User: What chemical problem does this site on a gammaproteobacterial STAS/SEC14 domain-containing protein pose for a nanobody?

Target: MTTTKDRRHGSYKIEVNNQTITVRFYGSWSKETSEKMCKAFMQEVTAISNKPWACIIDLTEWELGVPEAWAPIAETNRWCAKNNQVFEAVVCTMSIQKFILKALQQELPNTESEFFASESQAINWLAEKGFILS

Starting nanobody: QVQLQESGGGLVQAGGSLRLSCAASGITISNKMAAWYRQTPGKQRERIAIILRSGNTFYVDSVKGRFTISRDDAKNTMYLQMNSLIPEDTAVYYCNLFFKEDGDQHKFWGRGTQVTVSS

Expert: The site spans loops, strands and helices, mixing charged and polar groups with small nonpolar patches. A binder must fit that surface while replacing the hydrogen bonds that buried groups lose to water. All structures and binding effects here are computed by a model, not measured. Numbering runs sequentially along each chain, without an antibody scheme.

User: What does G103A do in the binder's CDR3?

Expert: Predicted affinity decreases. Gly103 only grazes target Gln106, and the mutant has no reliable pose. The loop may need glycine's flexibility.

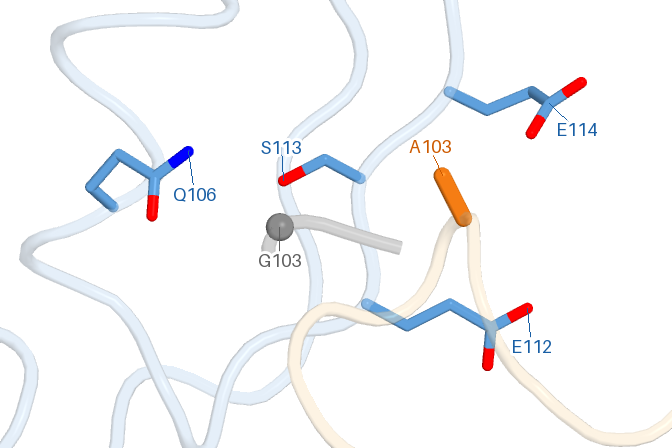
G103A, overlaid on the earlier pose near target Gln106 and Glu112, with the old side chain gray, the new one orange and target residues blue. Throughout, dashed lines are the polar contacts of just the one model drawn; the discussion ignores those that don't recur across predictions.

User: And Q105N, in the same loop?

Expert: This mutant comes out behind in the prediction. Binder Gln105 rests against target Glu112 and Ser113 and hydrogen-bonds to the Ser113 backbone. The asparagine version cannot be placed confidently; one carbon shorter, its amide may fall short of that strand.

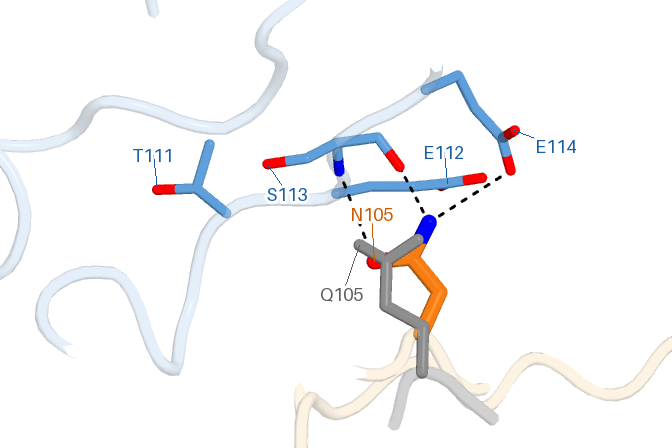
Q105N beside target Glu112 and Ser113.

User: What about F58W in CDR2?

Expert: It is expected to be a weaker binder. Phe58 lies against target Lys51 and Pro52. The pose becomes uncertain with tryptophan, whose double ring may be too bulky here.

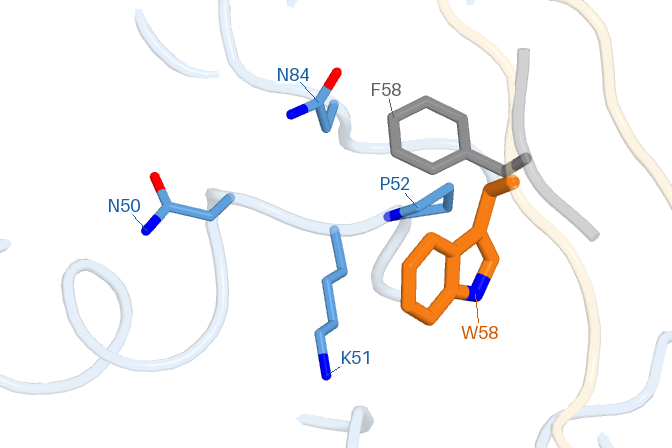
F58W near target Lys51 and Pro52.

User: How does I50V fare, also in CDR2?

Expert: Predicted affinity is essentially unchanged. Ile50 just brushes target Val86, and valine makes no lasting contact, so little seems to be at stake. The starting sequence remains the working design.

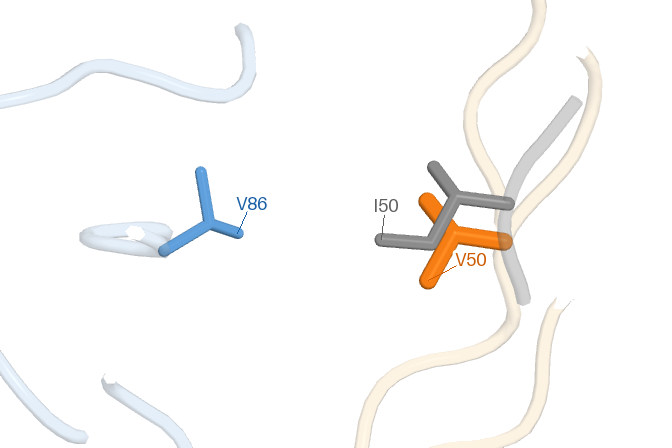
I50V near target Val86.

User: What happens with M33K in CDR1?

Expert: Predicted affinity increases, and this becomes the working design. Met33 hardly reaches target Val86 and Asn110, whereas lysine hydrogen-bonds to both backbones. Its ammonium group can donate to carbonyl oxygens, which plausibly explains the gain. Elsewhere, binder Arg47 gains a hydrogen bond to the target's Lys129 backbone and binder Arg53 a backbone-mediated one with target Asn110, while binder Gln105 loses its packing against target Glu112.

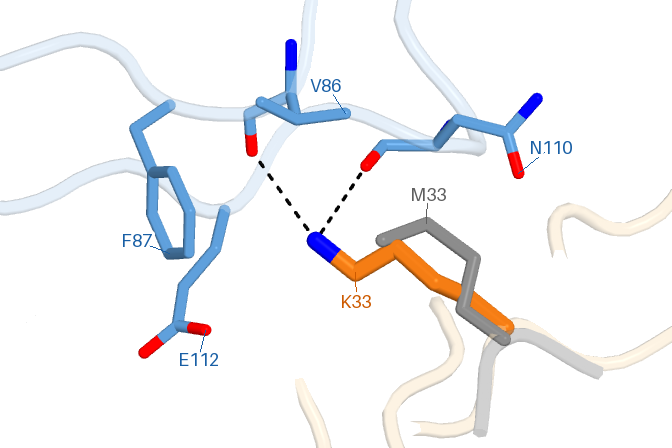
M33K among target Val86, Asn110 and Glu112.

User: Suppose F58V and F98L are made together.

Expert: The predicted effect is strongly negative. Phe58 covers target Pro52, and Phe98 in CDR3 sits against target Thr111 and Glu112. With smaller aliphatic side chains, no dependable pose emerges. Losing broad ring surfaces could be the cause, but the two edits cannot be judged separately.

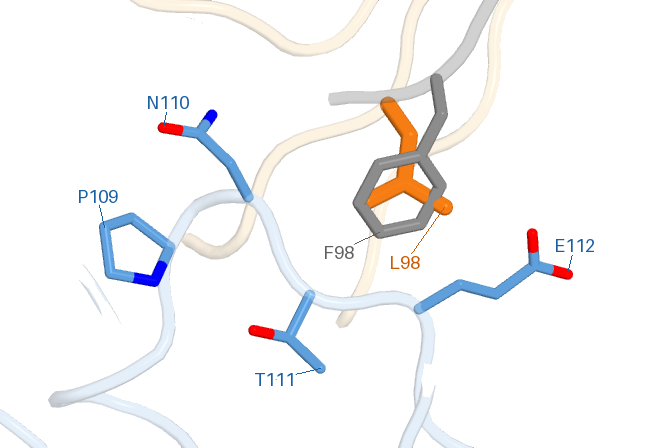
F98L beside target Thr111 and Glu112.

User: What does F58Y do alone?

Expert: It comes out about level in the prediction and is not kept. Tyrosine retains phenylalanine's contact with target Pro52 and adds one with Lys51, while binder Arg53 loses its backbone-mediated bond to target Asn110.

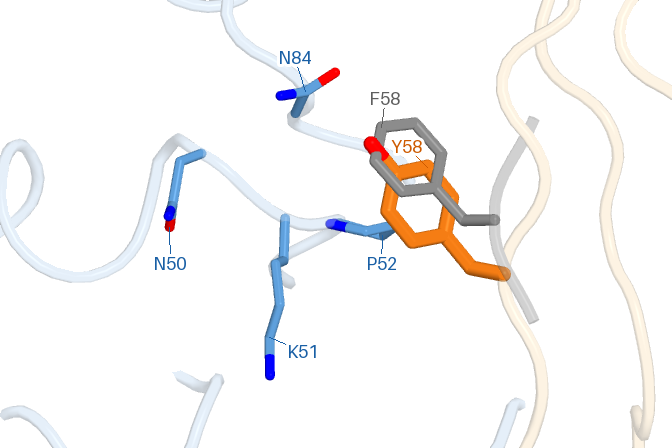
F58Y near target Lys51 and Pro52.

User: And R53Q together with F58Y?

Expert: This mutant is expected to be a stronger binder, and both edits enter the working design. In CDR2, Arg53 lies against target Pro109 and Asn110, with a backbone-mediated bond to the latter. Gln53 packs against Asn110 and hydrogen-bonds to it, a natural pairing of amides. The ring at binder position 58 stays on target Pro52, while binder Lys33 loses its bond to the target's Asn110 backbone. Since F58Y alone is neutral, the gain seems to involve glutamine, possibly in concert with tyrosine.

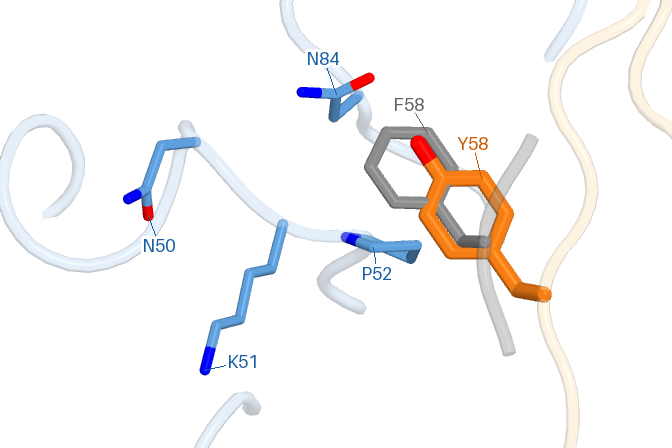
F58Y in the double mutant, near target Lys51 and Pro52.

User: What about T57A in CDR2?

Expert: It comes out ahead in the prediction and is carried forward. Neither threonine nor alanine touches the target consistently, so contacts do not explain the gain.

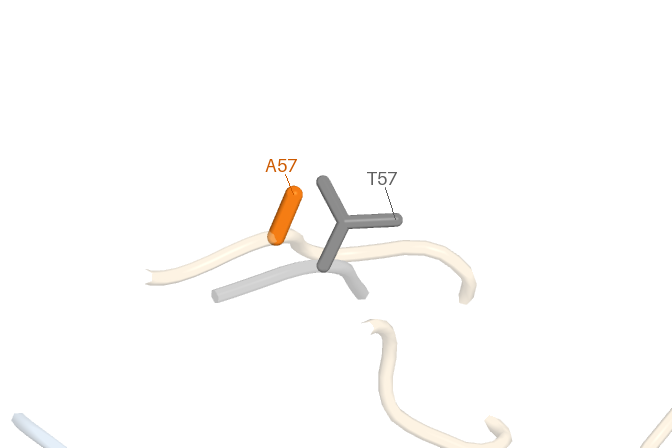
T57A, with no target residue close enough to draw.

User: How about D104E in CDR3?

Expert: The predicted effect is neutral, so Asp104 stays. Both side chains are acidic, and neither holds a contact with the target.

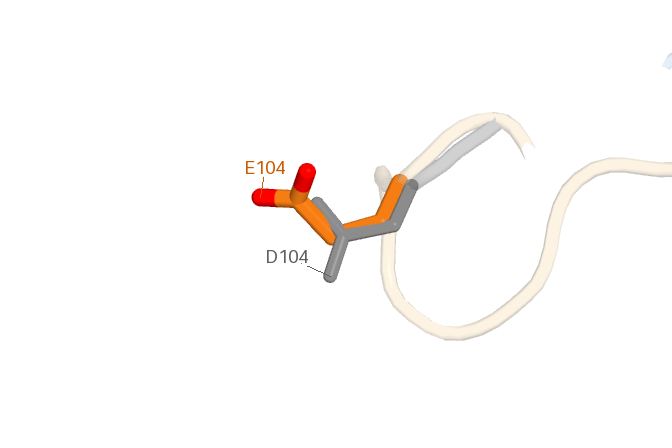
D104E, with no target residue near enough to show.

User: What does K100G do in that loop?

Expert: Predicted affinity decreases sharply. Binder Lys100 lies along target Pro109 and hydrogen-bonds to the backbones of Leu108 and Thr111. Glycine offers neither the hydrocarbon stem nor the charged tip, and the mutant lacks a trustworthy pose. The lysine probably anchors CDR3 to this target loop.

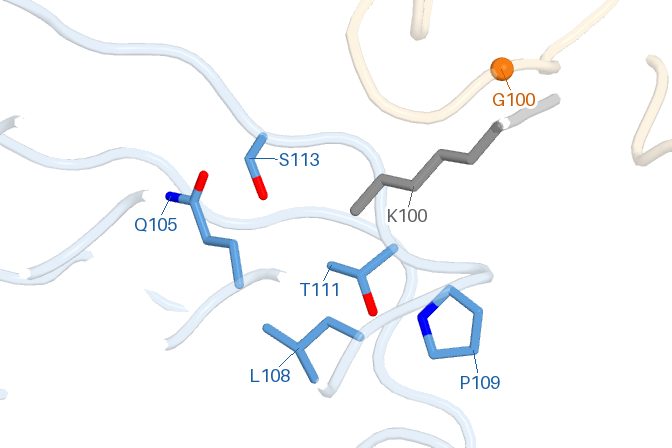
K100G, overlaid on the earlier pose beside target Leu108, Pro109 and Thr111.

User: What if Y58F restores the original ring?

Expert: The mutant falls behind in the prediction. Both rings rest on target Pro52, so the contacts leave the difference unexplained. The earlier swap was neutral, which suggests that the hydroxyl's value depends on nearby binder residues, now including Gln53 and Ala57.

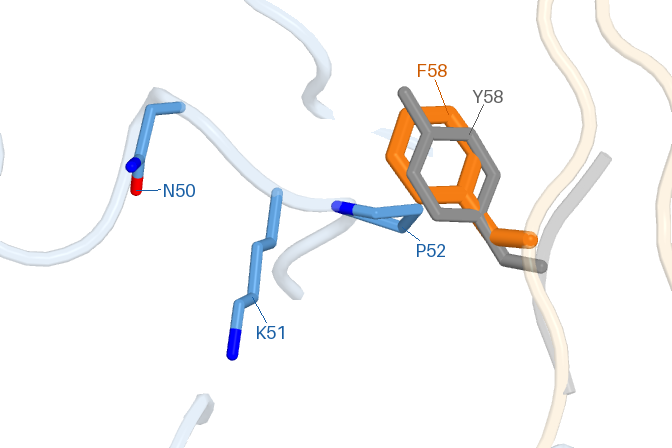
Y58F near target Lys51 and Pro52.

User: And Q53Y?

Expert: A weaker binder is expected. Tyrosine keeps glutamine's packing against target Asn110, but hydrogen-bonds to the target's Ala81 backbone instead of to Asn110. The rigid ring may suit this spot less well than a flexible amide.

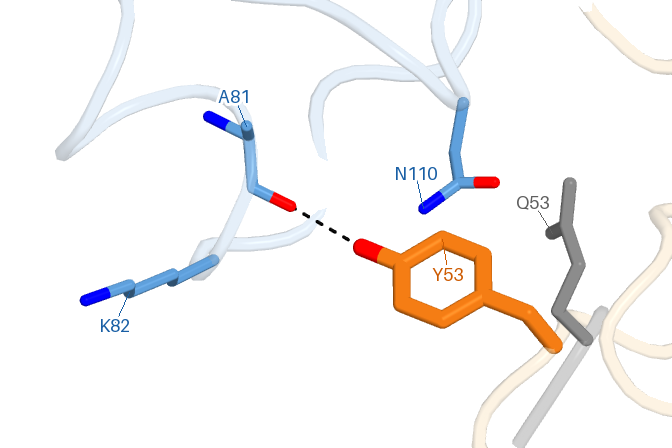
Q53Y near target Ala81 and Asn110.

User: How do K33H and L52K fare as a pair?

Expert: They come out far behind in the prediction. In the working design, binder Lys33 bonds to the target's Val86 backbone and forms a salt bridge with target Glu112, while Leu52 in CDR2 packs against Val86. The mutant's pose is unresolved. Histidine is shorter and mostly uncharged, and lysine at 52 would put charge beside a nonpolar side chain; either could be responsible.

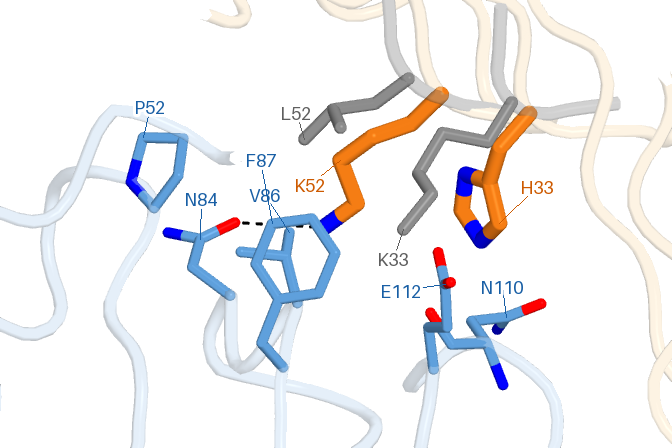
K33H and L52K near target Val86, Asn110 and Glu112.

User: What about K33E with A34M, both in CDR1?

Expert: Predicted affinity decreases greatly. Glu33 loses lysine's backbone bond and salt bridge, and puts a negative charge near target Glu112. Binder position 34 makes no stable target contact with either residue, and binder Gln105 regains its packing against target Glu112. Repulsion is the likely cause, though methionine could also disturb the nanobody's fold.

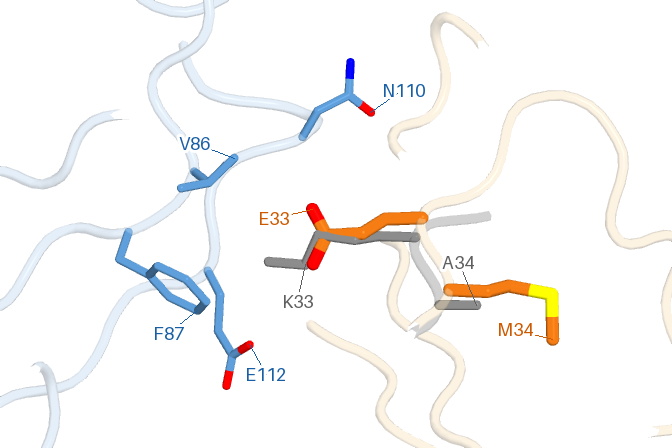
K33E and A34M near target Val86 and Glu112.

User: Which design is best overall?

Expert: The one carrying M33K, R53Q, T57A and F58Y. It is expected to be a much stronger binder than the start, although confidence in its modelled interface is only moderate.

Final nanobody: QVQLQESGGGLVQAGGSLRLSCAASGITISNKKAAWYRQTPGKQRERIAIILQSGNAYYVDSVKGRFTISRDDAKNTMYLQMNSLIPEDTAVYYCNLFFKEDGDQHKFWGRGTQVTVSS

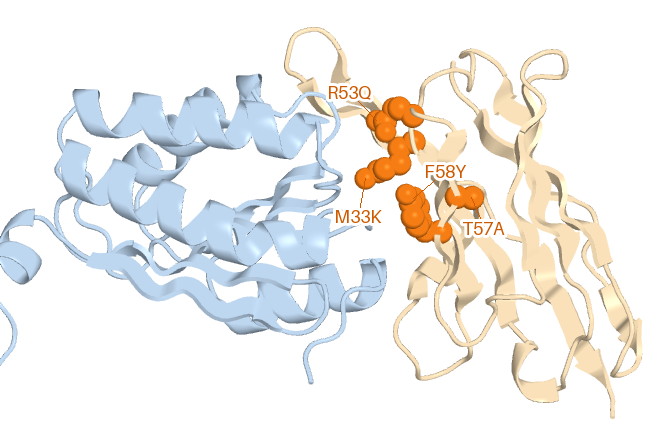
The whole final complex, with the target pale blue, the binder pale orange and side chains that differ from the start as orange spheres.

User: So what does this target want from a binder?

Expert: The predictions favor long, positively charged side chains that reach the target's backbone and acidic strand. Binder Lys33 serves target Val86 and Glu112, and binder Lys100 holds the target loop from Leu108 to Thr111. Binder Lys107, never varied, pairs with target Glu112 and Glu114.

They also favor glutamine at binder positions 53 and 105, bonding to target Asn110 and Ser113, and tyrosine at 58 over target Pro52. Alanine at 57 and glycine at 103 are preferred despite little or no contact. Binder Leu52 and Phe98 supply packing, though each was changed only in a pair. The unedited framework residues Tyr37, Gln44, Arg45 and Arg47 together engage target Asn124, Glu128 and Lys129.

The predictions argue against negative charge near target Glu112, shortening binder residues 100 or 105, tyrosine at 53, tryptophan at 58, and giving up the rings at 58 and 98 together.